Student: The target is an L27 domain-containing protein from Nematocera.

Target sequence: MPVKKQEAHRALELLEDYHSRLSTPQDRALRSAIERVIRIFKSRLFQALLDIQEFYELTLLDESKTVQQKTAETLLIASKWEQDNAIKANEANRIKQQEQEQQQQLQHQQAPPQLLLQQDVDRQPIMELPSPRLTTTKVSR

Starting minibinder: MSDIEEIYRALEKIERNIRKAYKQIRKLLGNREDYPEVIEAIEEAIDDFKIVKEFLMKKLRRR

This is the structural model for those sequences.
């Protein structure tokens, strides 16, 4: 049974509350380990892991789906993963190219600007946050 | 029933599900080494969850 995002958020709240109560020198190592776990919960990697485990439970283990459906959904998620990994690799390449350009001085090519158009909306639509209250609205999901 | 027990159970469920997802990620990547940073980050996360669980279990044994 997959971990839902609400359950992960609850676990994060519990971890942060417990962390705030750990004050003794005896608990220094535990406090440090909890800090690392809290950073993991807030990371983009963790959000991707929750999506992947949900995909595993909702698609691959769903015996009501045909092999054709499972294959189509697997190809779709693999394509998203390739796009996400390309974005991360592009950032690393851009950093390396900037360092090389400073050394070589030129070279003129940059990491190709990825067409992030389908994903880059996530960088901005955050102004929607006013309302998850009743989110049920529009939902064009 | 204590806060420590509730945290332990939550981390255990999350770790179990992350391990399942990790196995699936390894299958999709085909055991290729094209994504070493992602694999390392997942393995570090699993290790940190284990470390916290071990500390919490130690406290639970002492009550």
């Amino acid at each position: 049974m997959p971990v839902k995002k609400q359950e992960a958020h609850r676990a994060l709240e519990l971890l942060e509350d417990y962390h705030s109560r750990l004050s003794t020198p005896q608990d220094r190592a535990l406090r440090s380990a909890i800090e690392r776990v809290i950073r993991i919960f807030k990371s983009r990697l963790f959000q991707a892991l929750l999506d992947i485990q949900e995909f595993y439970e909702l698609t691959l283990l769903d015996e009501s789906k045909t092999v054709q459906q499972k294959t189509a959904e697997t190809l779709l998620i693999a394509s998203k993963w390739e796009q996400d990994n390309a974005i991360k690799a592009n950032e690393a390449n851009r950093i390396k190219q900037q360092e090389q350009e400073q050394q070589q001085q030129l070279q003129h090519q940059q990491a190709p600007p990825q067409l992030l158009l389908q994903q880059d909306v996530d960088r901005q639509p955050i102004m929607e946050l006013p309302s998850p209250r009743l989110t049920t609205t529009k939902v064009s999901r | 029933m204590s806060d420590i027990e509730e945290i332990y159970r939550a981390l255990e469920k999350i770790e179990r599900n992350i391990r399942k997802a990790y196995k699936q990620i390894r299958k999709l990547l085909g055991n290729r080494e094209d994504y070493p940073e992602v694999i390392e980050a997942i393995e570090e996360a699993i290790d940190d969850f284990k470390i916290v669980k071990e500390f919490l279990m130690k406290k639970l044994r002492r009550r």

All structures and changes in binding here come from computation, not measurement.

How does the binder swap L56M fare against the starting design?

Tutor: About equally, by prediction. Leucine and methionine both rest against target Y18, so either greasy side chain seems to serve. The starting design remains the parent, the best so far, on which the next swap is made.

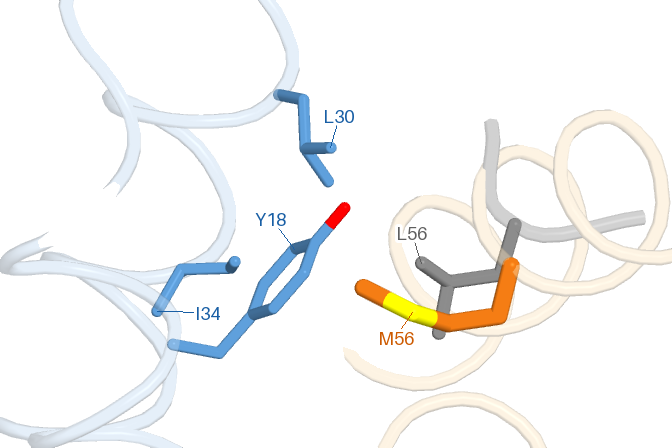
L56M, with the old side chain in gray, the new one in orange, and target Y18, L30 and I34 in blue. The close-ups each come from a single predicted structure, whose polar contacts are dashed; only those that persist from model to model count as bonds in the text.

Student: Would L11R tighten or loosen the grip?

Tutor: Loosen it greatly, the prediction says. Binder L11 lies against target F41, while the arginine design has no reliable placement. Burying a charge beside that ring is probably costly.

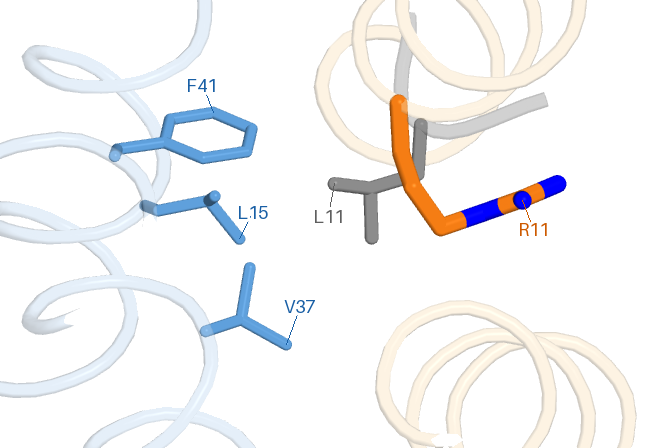
L11R beside target L15, V37 and F41.

Student: Do K20P and F49L together reduce the hold?

Tutor: No, the predicted hold is about the same, so the parent stays. Proline loses binder K20's contact with target Y56. At binder position 49, leucine keeps target V37 but gives up I40 and F41. Elsewhere, binder L29 gains target A78, which might compensate, but neither swap's effect is isolated.

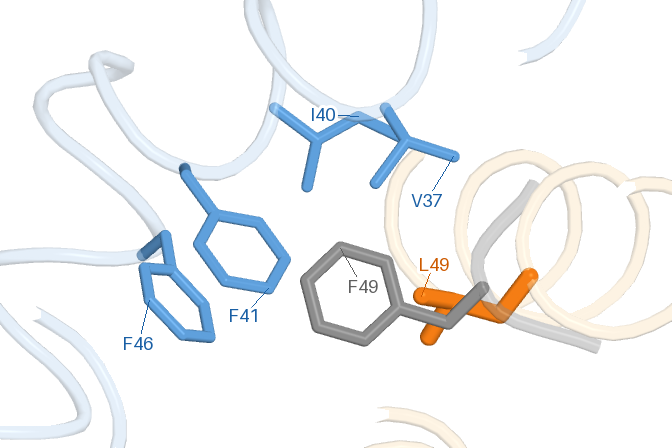
F49L beside target V37, I40, F41 and F46.

Student: Can V52W out-bind the parent?

Tutor: No, it is predicted to fall far short. Binder V52 nestles against A33, I34 and V37 on a target helix. Tryptophan gives no trustworthy complex, likely because its double ring is too bulky there.

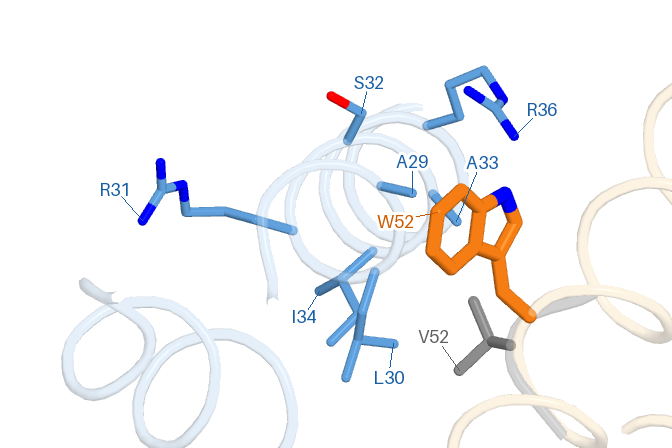
V52W laid onto the parent's pose, near target L30, A33, I34 and R36.

Student: Up, down, or flat: binding after K59H?

Tutor: Down, as computed. Binder K59 forms a salt bridge with target D27 and leans on L30. Histidine, shorter and mostly neutral, probably cannot replace that bridge, though the design's pose is uncertain.

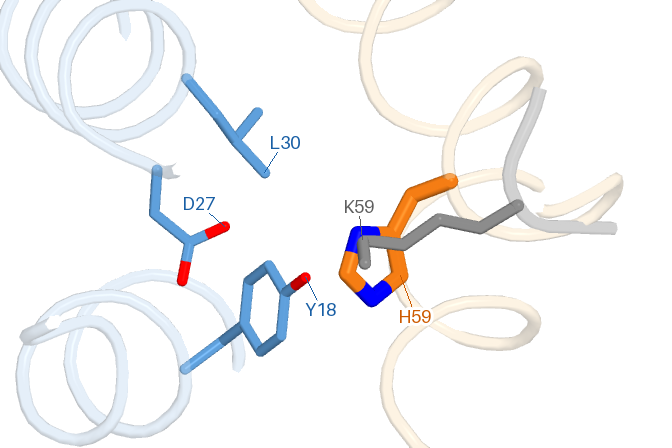
K59H beside target Y18, D27 and L30.

Student: So if I introduce K59L, does binding go down?

Tutor: Yes, predicted binding drops sharply, and no dependable pose emerges. Leucine could in principle touch target L30, but offers D27 no charge. Both replacements suggest that the salt bridge matters.

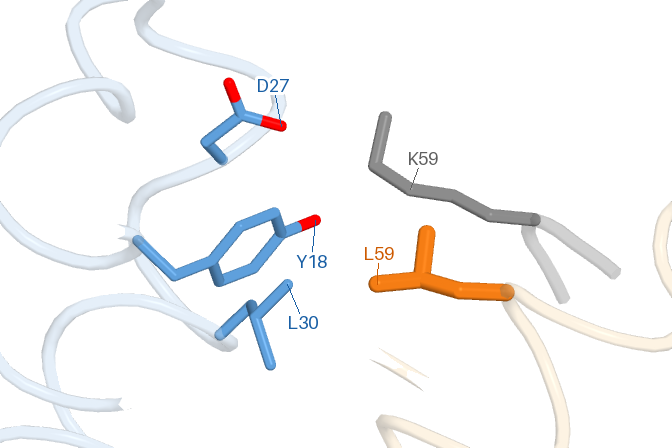
K59L beside target Y18, D27 and L30.

Student: How does I51Y fare compared with the parent?

Tutor: Worse, by prediction. Binder I51 only grazes target A33 and R36, and the tyrosine design cannot be placed with confidence. Such light contacts don't explain the loss.

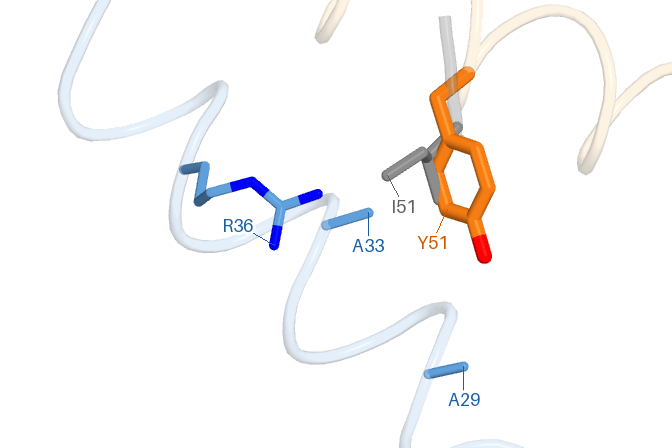
I51Y beside target A29, A33 and R36.

Student: Would A45E tighten or loosen the grip?

Tutor: It is expected to loosen it. Binder A45 sits against target I40, and with glutamate the arrangement becomes unclear. A carboxylate presumably suits this hydrophobic patch poorly.

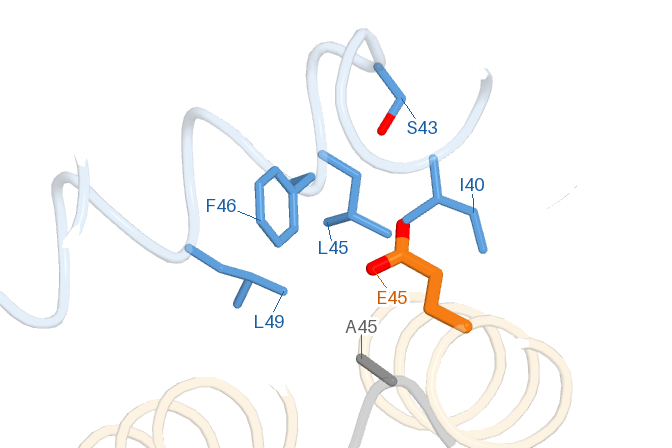
A45E beside target I40, L45, F46 and L49.

Student: Does V52L reduce how well the binder holds on?

Tutor: No, the modelled hold becomes firmer. Leucine touches target A33, I34 and V37, just as valine does. Elsewhere, binder F55 gains target A33, and binder Y35 gains target L75. One extra carbon may fill the space better, where tryptophan overfills it. This design becomes the parent.

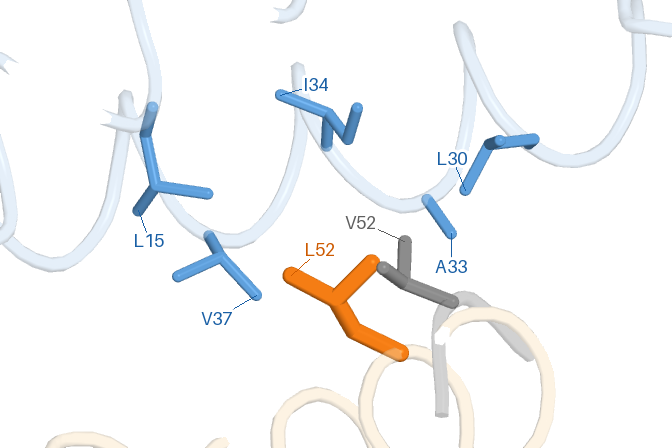
V52L beside target A33, I34 and V37.

Student: Can L11F out-bind that parent?

Tutor: No, it falls far short in the prediction. The leucine packs against target F41, whereas phenylalanine leaves the binder without a convincing pose. Since arginine also does badly, the site seems to demand the right size and shape as well as hydrophobicity.

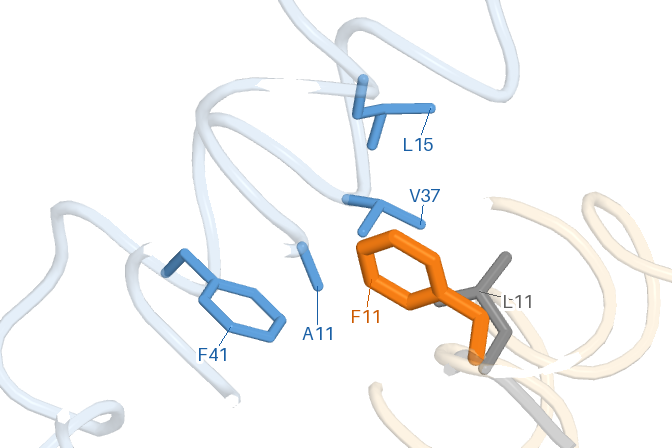
L11F beside target A11, L15, V37 and F41.

Student: Up, down, or flat: binding after D3M with A45M?

Tutor: Up, as computed. Binder D3 touches target L14 but sits near the like charge of D17. Methionine removes that charge and lies along target D17, Y18 and R21. At binder position 45, alanine reaches only target I40, while methionine adds L45, F46 and L49. Binder N17 loses its hydrogen bond to the backbone of target M1, and binder Y35 leaves target L75 and A78.

Less repulsion, fuller packing or both could explain the gain, so neither swap gets sole credit. Both join the parent.

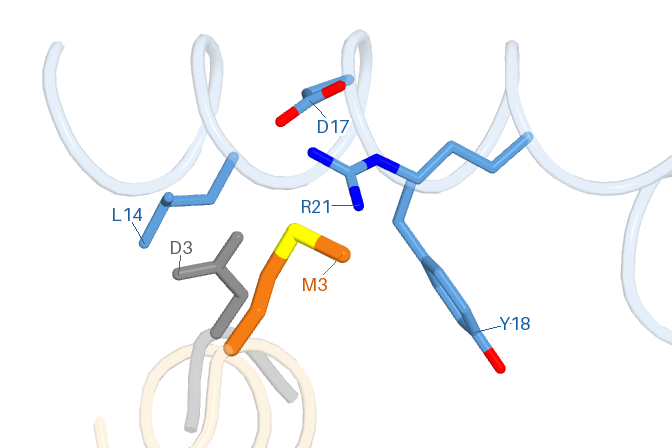
D3M beside target L14, D17, Y18 and R21.

Student: So if I introduce A21N, does binding go down?

Tutor: Yes, it is predicted to drop. The backbone of binder A21 makes a hydrogen bond to target Q53, while asparagine only rests against that residue. The larger, polar side chain may disturb a close fit.

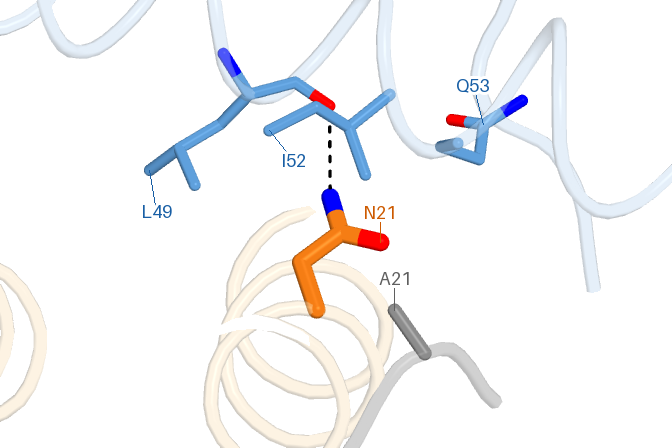
A21N beside target L49, I52 and Q53.

Student: How does a design with both I7V and A21N fare against the parent?

Tutor: Far worse, by prediction. Binder I7 contacts target L14, L15 and Y18, and the shorter valine loses Y18. Binder N21 again trades the hydrogen bond to target Q53 for packing. It also makes one to the backbone of target L49, which apparently doesn't make up the loss.

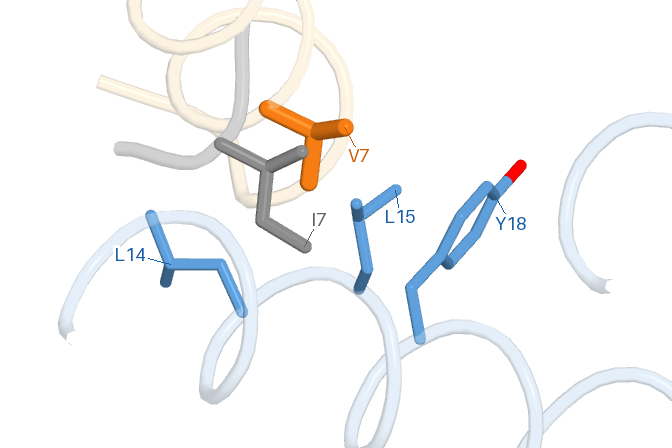
I7V beside target L14, L15 and Y18.

Student: Would F49A with L56A tighten or loosen the grip?

Tutor: Loosen it severely, as modelled, leaving no credible pose. Binder F49 covers target V37, I40 and F41, and binder L56 meets target Y18. Two alanines probably strip away too much hydrophobic surface, though their shares can't be separated.

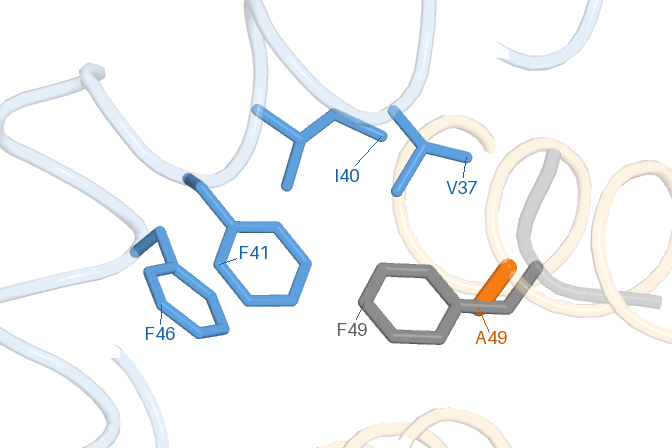
F49A laid onto the parent's pose, near target V37, I40, F41 and F46.

Student: Does I7V alone reduce the hold?

Tutor: No, the predicted hold is essentially unaffected. Valine keeps target L14 and L15 but loses Y18, and binder N17 stops packing against target Q53. Because the pairing with A21N does worse than either swap alone, this trim may be tolerable only while the rest of the helix fits well. The parent keeps I7.

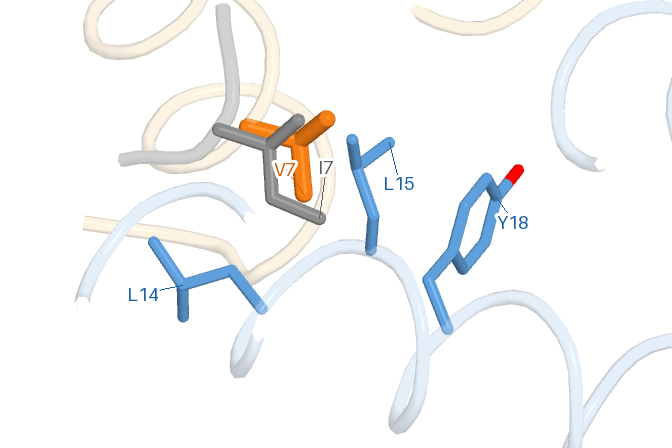
I7V beside target L14, L15 and Y18.

Student: Can Q24L out-bind the parent?

Tutor: Yes, it is predicted to. Binder Q24 both packs against target Y56 and makes a hydrogen bond to it, while leucine keeps just the packing. A nonpolar surface against the ring is plausibly worth more than a bond that water can also supply. Q24L is carried forward.

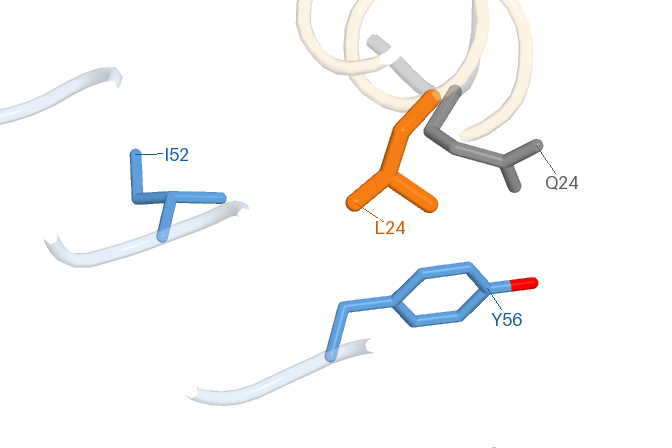
Q24L beside target I52 and Y56.

Student: Up, down, or flat: binding after E40R?

Tutor: Flat, as computed. Neither glutamate nor arginine at binder position 40 makes lasting contact with the target, which likely explains why reversing the charge matters little. The parent stays.

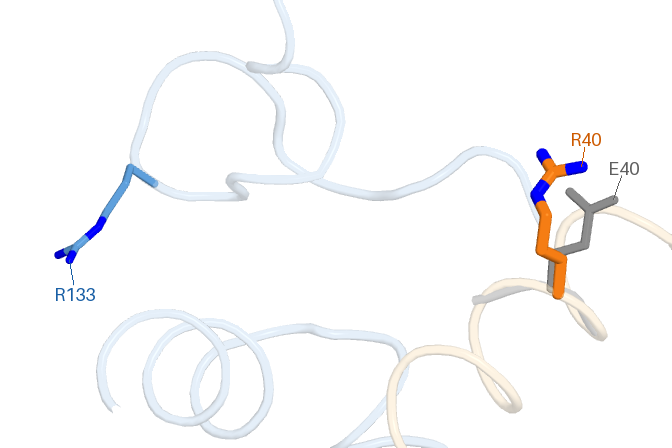
E40R with target R133.

Student: Which design is best overall?

Tutor: The one carrying D3M, Q24L, A45M and V52L. It is predicted to bind far better than the start, with a confidently modelled interface.

Final sequence: MSMIEEIYRALEKIERNIRKAYKLIRKLLGNREDYPEVIEAIEEMIDDFKILKEFLMKKLRRR

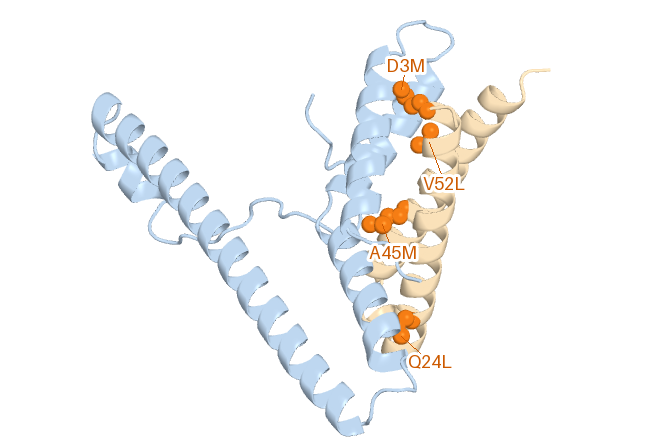
The final complex, with the target in pale blue, the binder in pale orange, and the side chains changed by D3M, Q24L, A45M and V52L as orange spheres.

Student: What does this target want from a binder?

Tutor: The predictions favor two helices presenting a well-fitted hydrophobic face. On the first, binder I7 meets target L14, L15 and Y18, binder L11 and I14 meet target F41, and binder L24 lies against target Y56. On the second, binder F49 covers target V37, I40 and F41, and position 52 does best with leucine against target A33, I34 and V37. Methionines at binder positions 3 and 45 are favored as a pair.

Around that face, the modelled salt bridges join binder E6, K13, K20, D48 and K59 to target R10, E7, E57, R36 and D27, respectively. Only K59 is probed alone, and lysine beats both replacements. Binder position 21 prefers small alanine to asparagine.

The predictions disfavor charge at hydrophobic sites, as in L11R and A45E, bulky rings at binder positions 11, 51 and 52, and cutting binder F49 and L56 to alanine together.